# Antibody contacts with a bacterial putative addiction module antidote protein

Target, a bacterial putative addiction module antidote protein: MIKLSPYDTAHHLDSEEMIKEYLAATCEDGTPAEIARALGTIARARGITELSQKTGLPRQTIYKALSGEGNPELATITKVADALGLQLKIVPATKNKKDAA

Starting antibody Fv, heavy and light variable domains: VH: DVQLQESGPSLVKPSQTLSLTCSVTGDSFSSEDWSWIRKFPGNRLEYMGYVSKDGSTYYNPSLKSRISITRDTSKNQYYLDLNSVTTEDTATYYCANKHLVYWGQGTLVTVSA VL: DIVLTQSPATLSVTPGNSVSLSCRASQSIEVLLHWYQQKSHESPRLLIKYAKLRHSGIPSRFSGSGSGTDFTLSINSVETEDFGMYFCQQSFQLPPTFGGGTKLEIK

Here is the predicted structure of the unmutated complex.
Amino acid sequence: MIKLSPYDTAHHLDSEEMIKEYLAATCEDGTPAEIARALGTIARARGITELSQKTGLPRQTIYKALSGEGNPELATITKVADALGLQLKIVPATKNKKDAA
Amino acid sequence: DVQLQESGPSLVKPSQTLSLTCSVTGDSFSSEDWSWIRKFPGNRLEYMGYVSKDGSTYYNPSLKSRISITRDTSKNQYYLDLNSVTTEDTATYYCANKHLVYWGQGTLVTVSA
Amino acid sequence: DIVLTQSPATLSVTPGNSVSLSCRASQSIEVLLHWYQQKSHESPRLLIKYAKLRHSGIPSRFSGSGSGTDFTLSINSVETEDFGMYFCQQSFQLPPTFGGGTKLEIK
């Protein structure tokens, strides 16, 4: 297993409920980079080797896609999310909340 | 409902071992990991460590090898032992679950000659 | 260790007014920042988890914001039962650490 700092994140993110809350807080107003990093934090908490096996992706591909740097492919993000038990959904925007004019 | 209560001596002499018990009531003891936290005079909080449901432990490096946390599922209790105490270990000691959601009321332990 | 710096150390407020408390981390902790209240002779009480989510049973006048290194706890229309100490705590890296606290007192 490639050494991550799993004890710092795995210490806290040790249940599905906590993972859901962490992701919800990040996604509320997170940038694409922050959302990618949050998925990376979850992947490290669950185990990158196990994730690599479930997705069929090399560990290096997962590291790069979820670093918050670069432009990961949507297919890669979708495979990782699915392996973590998450779904990517596109929902209608709530445009009227941001109409200050 | 989960309730935690600390018990043990309120006064310990320097160089002795500080030993505390946390009693947990409710149906969650075996499914949770349990921790100790202390608050020094002046309101500084320090996370001391935890014991997992499988008996594995984490200890704050600031306490070096002085700390031991153990659990006894048959009694719904877990324990703190802090060796070789000094007056700098005077603090209010709290038990809590690992995620710091449930806290005991705290017990003041004074280390004095 | 990750250092959390809370400011101000003391905040005096008239009940009914709103306040904001600051917590700054020495490195990014993402949203893994939690807020606690501690009144005299009581144990800490969890208010806000993950920087932004109210814990069950916490009044809606409490809210949190921020990510990365800069975090804010806001109390809208402070009530007399809100006076006491407030601590931030990070769960991003072991050991978990706490801020030095902000005392909220009546003006």

Numbering runs sequentially along each chain. Antibody residues are labelled heavy or light, and all others belong to the target.

The site combines helices and loops near the target's amino terminus. In the starting model, the light chain lies against target Tyr7, His12, Glu21, Tyr22, Ala25 and Asp29, while the heavy chain reaches His11, His12, Asp14 and Met18. All structures and binding effects here are computed and would need confirming by experiment. Each round is compared with the parent, the best design up to that point.

## The CDR-L1 loop and heavy position 57

Round 1 changes heavy threonine 57 to leucine and light leucine 32 to tryptophan, and the pair is predicted to strengthen binding. Heavy position 57, in CDR-H2, has no lasting target contact in either form. Light Leu32 rests against target His12 and Tyr22, and the broader indole ring covers both while also reaching Thr9 and Leu13. Light Glu30 exchanges a hydrogen bond to target Tyr22 for a salt bridge with Arg37. The tryptophan is the likelier source of the gain, though this round cannot separate the mutations. Both are carried into the new parent.

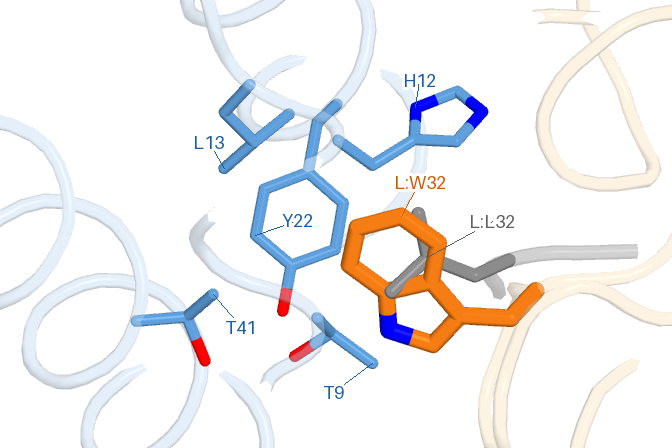
Light leucine 32 to tryptophan, with the old side chain in gray, the new one in orange, and target Thr9, His12, Leu13, Tyr22 and Thr41 in blue. Throughout, dashed lines are the polar contacts of just the one model drawn; the discussion ignores those that don't recur across predictions.

Round 2 takes light glutamate 30 to glutamine, which ranks worse. The amide is similar in size but uncharged, and the salt bridge with target Arg37 fades to a marginal contact. Losing that charge pair probably accounts for the decline, and the parent is kept.

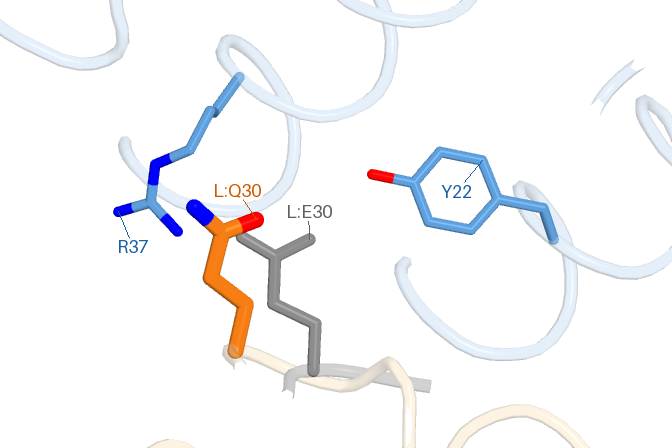
Light glutamate 30 to glutamine, beside target Tyr22 and Arg37.

## Light position 50 and the surrounding loops

In round 3, light tyrosine 50 to serine is expected to hurt binding severely. In the parent, this CDR-L2 tyrosine hydrogen-bonds to target His12 and lies against His12, Glu21 and Tyr22. The serine variant cannot be placed reliably on the target, so its contacts are unknown. Serine retains a hydroxyl but is presumably too short to fill the space left by the ring, and it is discarded.

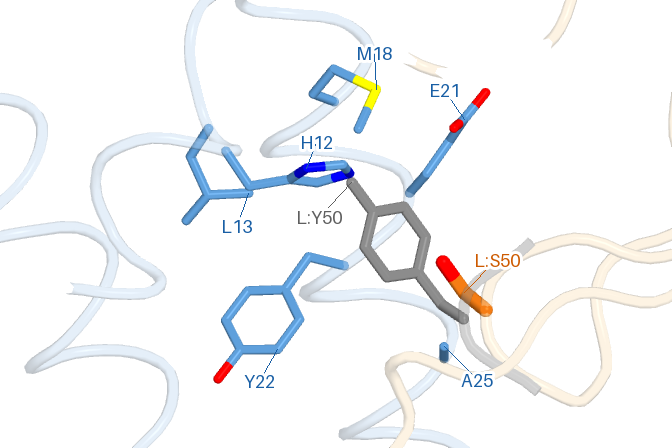
Light tyrosine 50 to serine, among target His12, Leu13, Met18, Glu21, Tyr22 and Ala25.

With light tyrosine 50 to leucine in round 4, predicted binding is essentially unchanged. Leucine keeps the packing against target Glu21 and Tyr22 but gives up His12. Heavy His99 forms a different hydrogen bond to target His12, while losing its bond to that residue's backbone and its contact with Met18. The tyrosine hydroxyl therefore appears dispensable when a suitable hydrophobic group fills the position. The parent retains tyrosine.

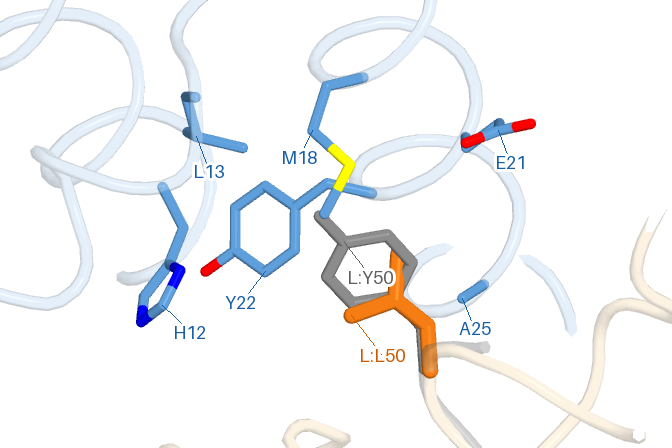
Light tyrosine 50 to leucine, shown with target His12, Met18, Glu21 and Tyr22.

Round 5 combines light glutamate 30 to glutamine with light leucine 94 to lysine, and the result is inferior by the score. The salt bridge to target Arg37 is again lost. In CDR-L3, light Leu94 lies against target Tyr7, whereas the lysine only grazes His11. Since the glutamine already ranks worse alone, the cost of the lysine is uncertain. Neither mutation is kept.

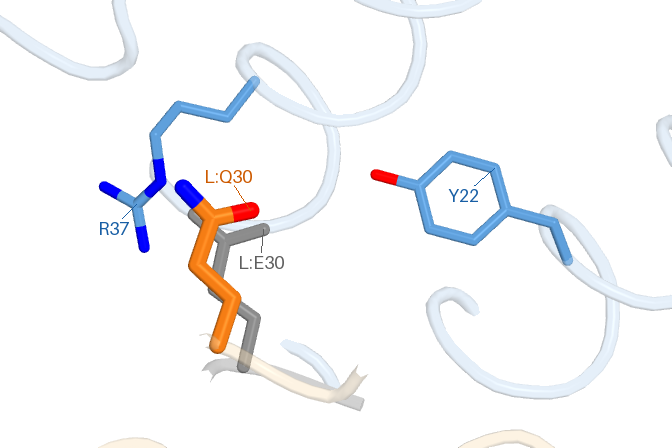
Light glutamate 30 to glutamine, near target Tyr22 and Arg37.

Round 6 introduces light tyrosine 50 to isoleucine, and predicted binding is reduced. Isoleucine holds only target Tyr22, lacking the Glu21 contact that leucine preserves. Heavy His99 again loses the target His12 backbone and Met18, this time without a replacement hydrogen bond. Leucine and isoleucine are isomers, so shape seems to matter, and branching next to the backbone may fit this space less well. The parent stands.

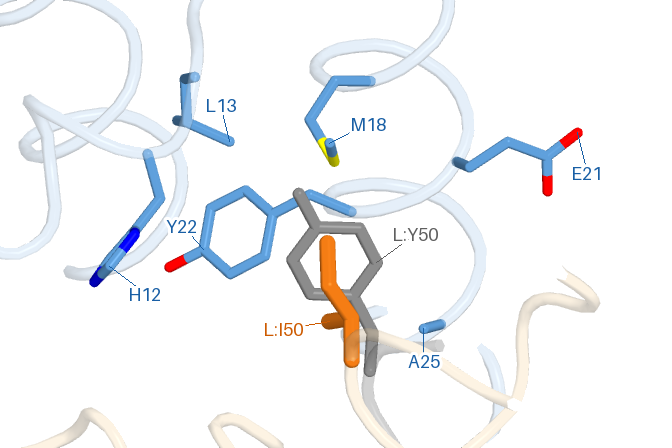
Light tyrosine 50 to isoleucine, with target His12, Met18, Glu21 and Tyr22.

In round 7, light tyrosine 50 to aspartate and light phenylalanine 92 to methionine together rank far worse. No dependable model of the complex emerges. Light Phe92 only brushes target Tyr7 and Thr9 in the parent, so suspicion falls on the aspartate, which would put a short acidic group beside target Glu21. The individual effects are unresolved, and both mutations are dropped.

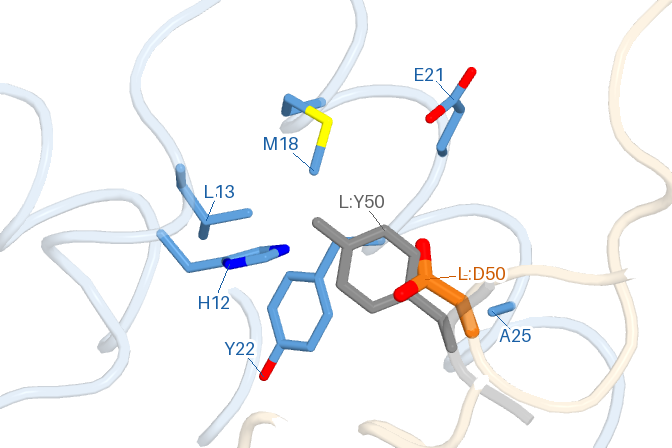
Light tyrosine 50 to aspartate, shown against target His12, Glu21 and Tyr22.

## The CDR-L3 loop and light position 30

Round 8 changes light glutamine 93 to tyrosine, which is predicted to weaken binding greatly. The glutamine makes slight contact with target Tyr7, and the tyrosine makes equally slight contact with Ser5. Nearby, the backbone of light Ser91 loses its hydrogen bond to target Tyr7. The ring may disturb how the loop sits, but the contacts do not fully explain so large a loss. Glutamine stays.

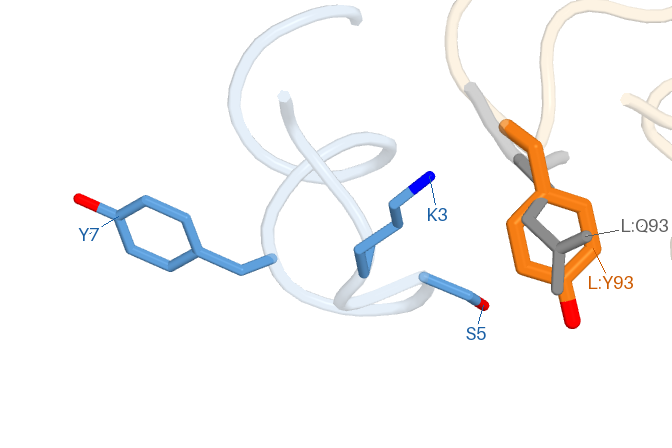
Light glutamine 93 to tyrosine, near target Lys3, Ser5 and Tyr7.

Light glutamate 30 to tryptophan, in round 9, is expected to hurt binding. The ring settles against target Glu34 and Arg37 but cannot form the salt bridge. As with glutamine, a neutral side chain seems a poor substitute for the carboxylate, even when it offers more surface. The parent is unchanged.

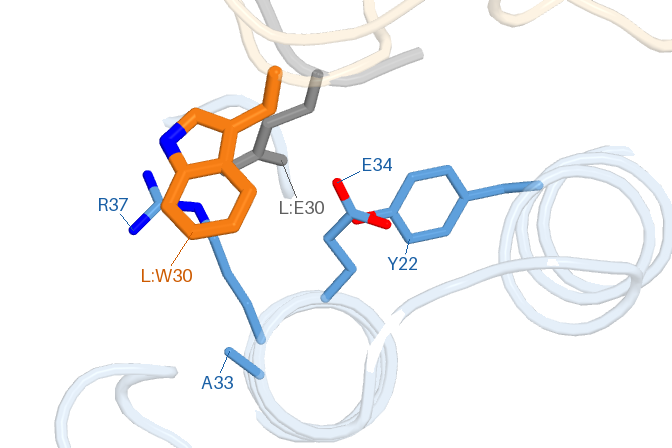
Light glutamate 30 to tryptophan, with target Tyr22, Ala33, Glu34 and Arg37.

Round 10 pairs light glutamate 30 to aspartate with light phenylalanine 92 to lysine, and the variant ranks worse. Aspartate preserves the salt bridge with target Arg37, and the lysine, like the phenylalanine, only skims Tyr7 and Thr9. Light Ser67 gains a hydrogen bond to target Glu34, while heavy Lys98 loses one to the His11 backbone. Keeping the charge pair is not enough here, though the cost could come from the shorter acid or from the lysine. Neither is adopted.

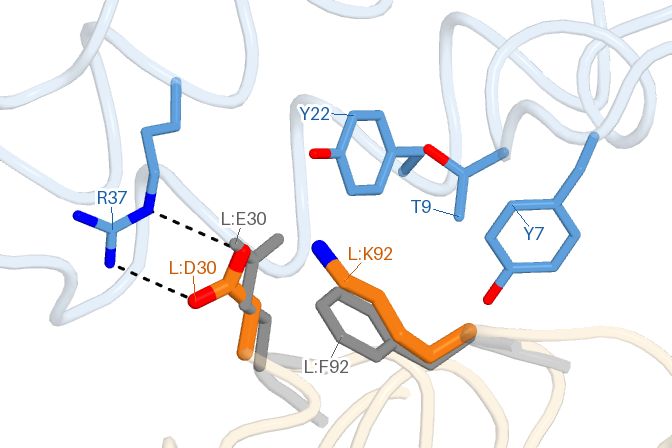
Light glutamate 30 to aspartate and light phenylalanine 92 to lysine, with target Tyr7, Thr9, Tyr22 and Arg37.

Round 11 tests light leucine 94 to methionine and leaves predicted binding about level. Both side chains lie against target Tyr7, and no other contact changes. Either flexible hydrophobic group seems able to cover this ring, and the parent keeps leucine.

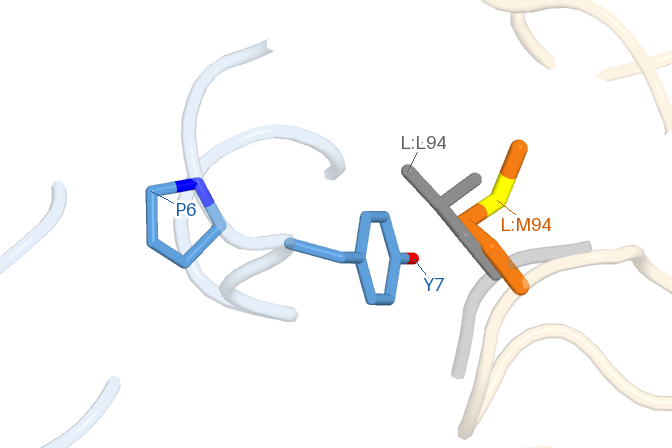
Light leucine 94 to methionine, beside target Pro6 and Tyr7.

In round 12, light proline 96 to leucine is superior by the score. Proline has no persistent target contact, and leucine only just reaches Tyr7. Elsewhere, light Val31 picks up target Ala25 and light Lys52 picks up Glu28, while light Leu53 leaves Glu21. The direct contact is too faint to explain much, so the benefit may come from a change in loop shape or in how the antibody sits. This variant becomes the parent.

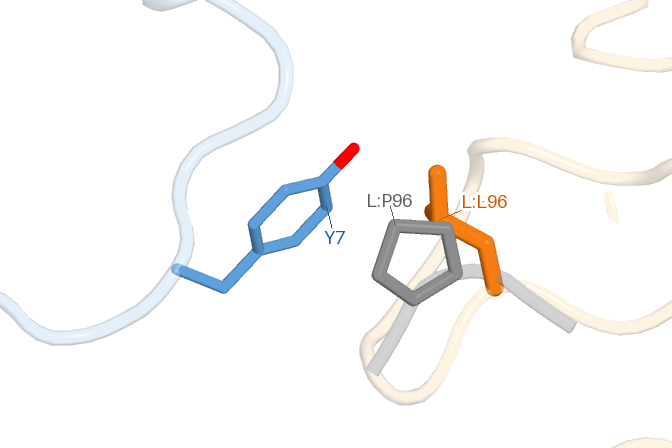
Light proline 96 to leucine, next to target Tyr7.

## The CDR-L1 and CDR-L2 face and heavy position 58

Round 13 changes light tryptophan 32 to isoleucine, which is predicted to weaken binding. Of the tryptophan's target partners, Thr9, His12, Leu13 and Tyr22, isoleucine retains only Tyr22. The acidic heavy Asp33 also comes close to the acidic target Asp14. This single mutation supports the view that the broad ring contributes to the gain in round 1, and tryptophan is retained.

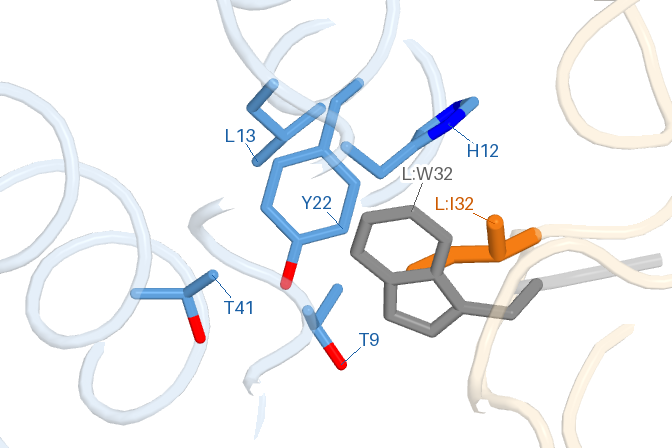
Light tryptophan 32 to isoleucine, among target Thr9, His12, Leu13, Tyr22 and Thr41.

In round 14, light valine 31 to aspartate is combined with light lysine 49 to proline, and predicted binding is sharply reduced. In the parent, light Val31 covers target Tyr22 and Ala25, and light Lys49, a framework residue, forms a salt bridge with Glu21. The variant has no trustworthy bound arrangement. Aspartate would bring charge to a hydrophobic contact, while proline would remove the bridge and might distort the backbone leading into CDR-L2. Either could be responsible, and both are rejected.

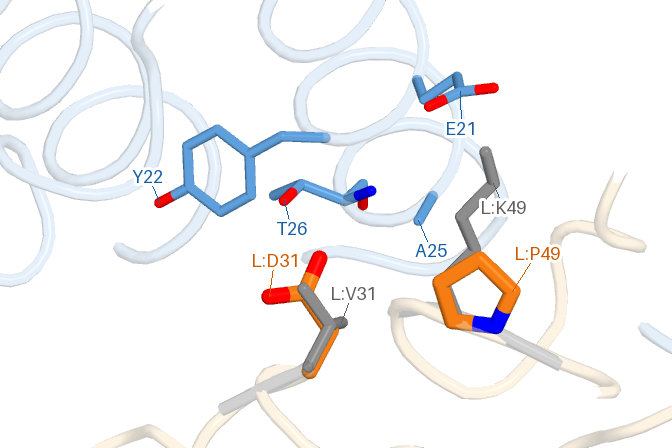
Light valine 31 to aspartate and light lysine 49 to proline, laid onto the parent's pose with target Glu21, Tyr22, Ala25 and Thr26.

Round 15 takes light leucine 53 to alanine, and predicted binding is improved. The leucine rests on target Ala25, whereas the alanine sits against Glu21. Light Tyr50 now also reaches target Leu13 and Met18, and light Ser67 hydrogen-bonds to Asp29. Removing bulk plausibly lets CDR-L2 settle closer to the target helix, so that neighboring residues make better contact. The alanine passes into the new parent.

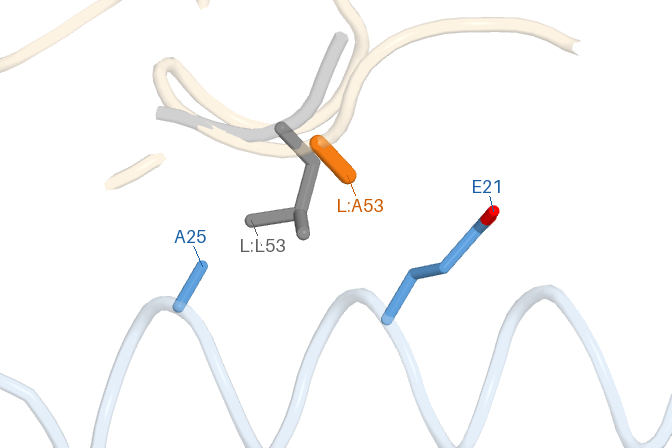
Light leucine 53 to alanine, beside target Glu21 and Ala25.

Round 16 joins heavy tyrosine 58 to phenylalanine with light tryptophan 32 to isoleucine, and the pair is far inferior by the score. Heavy Tyr58 lies against target Leu4, while the phenylalanine only grazes Lys3. Light Ile32 holds target Thr9 and Tyr22 but loses His12 and Leu13. The salt bridge from light Glu30 to target Arg37 and the hydrogen bond from light Ser67 to Asp29 also disappear, although light Lys49 gains a bridge to Glu17. The drop exceeds that for isoleucine alone, but the parent differs, so the phenylalanine cannot be assigned the extra cost. Neither mutation is kept.

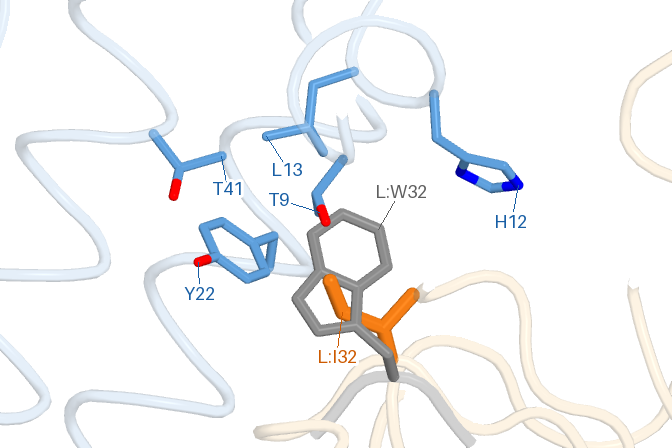
Light tryptophan 32 to isoleucine, shown with target Thr9, His12, Leu13 and Tyr22.

In round 17, light lysine 52 to aspartate ranks much worse. The lysine forms a salt bridge with target Asp29, hydrogen-bonds to the Ala25 backbone, and lies along Ala25 and Glu28. Aspartate loses all of this and makes only faint contact with target Tyr22. The antibody shifts on the target, and light Ser67 lets go of Asp29. Repulsion from the acidic target Glu28 and Asp29 probably compounds the loss of the lysine's reach. The parent is retained.

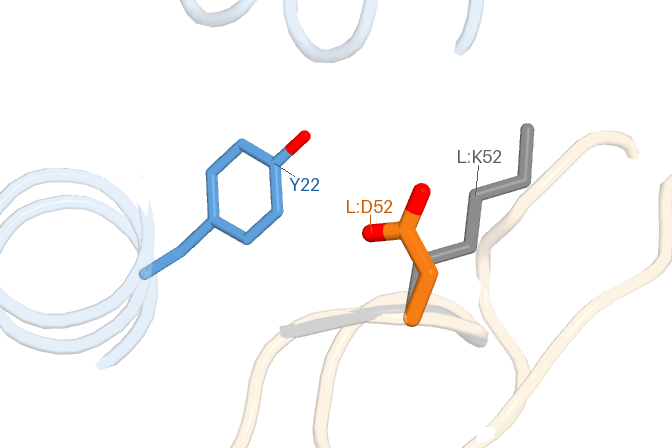
Light lysine 52 to aspartate, with the parent laid onto the new pose near target Tyr22.

## The assembled interface

The best design is the parent from round 15: VH: DVQLQESGPSLVKPSQTLSLTCSVTGDSFSSEDWSWIRKFPGNRLEYMGYVSKDGSLYYNPSLKSRISITRDTSKNQYYLDLNSVTTEDTATYYCANKHLVYWGQGTLVTVSA VL: DIVLTQSPATLSVTPGNSVSLSCRASQSIEVWLHWYQQKSHESPRLLIKYAKARHSGIPSRFSGSGSGTDFTLSINSVETEDFGMYFCQQSFQLPLTFGGGTKLEIK

It carries heavy threonine 57 to leucine, light leucine 32 to tryptophan, light proline 96 to leucine and light leucine 53 to alanine. It ranks far better than the starting antibody, and its interface is modelled with confidence.

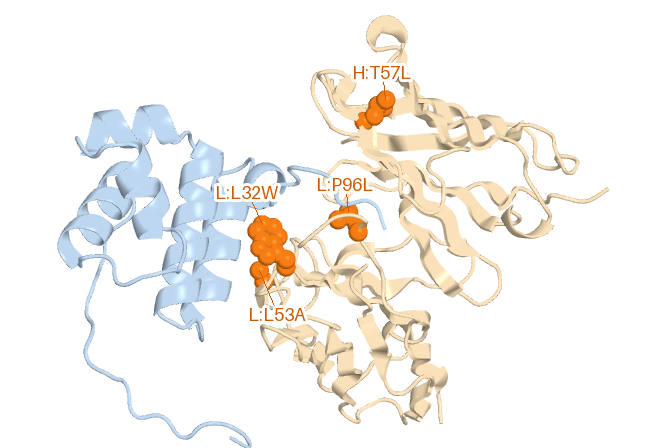
The whole final complex, with the target in pale blue, the antibody in pale orange, and side chains that differ from the start as orange spheres.

## What the predictions favor at this site

The predictions favor broad hydrophobic coverage around target His12, Leu13 and Tyr22. Tryptophan supplies it at light position 32, where isoleucine falls short. Light position 50 accepts tyrosine or leucine, does less well with isoleucine, and fares much worse with serine. Next to this core, a small alanine is preferred to leucine at light position 53.

Around the core, the models favor complementary charges: glutamate at light position 30 for target Arg37, and lysine at light position 52 for Asp29. Light Lys49 pairs with target Glu21, and heavy Lys98 and His99 engage Asp14, though none of these is tested alone. Near target Tyr7, leucine or methionine serves at light position 94, and leucine is preferred to proline at light position 96.

The changes to avoid are neutral replacements for light Glu30, tyrosine at light position 93, and aspartate at light position 52. Aspartate at light positions 31 and 50 and proline at light position 49 are also suspect, although the evidence against them comes only from paired mutations.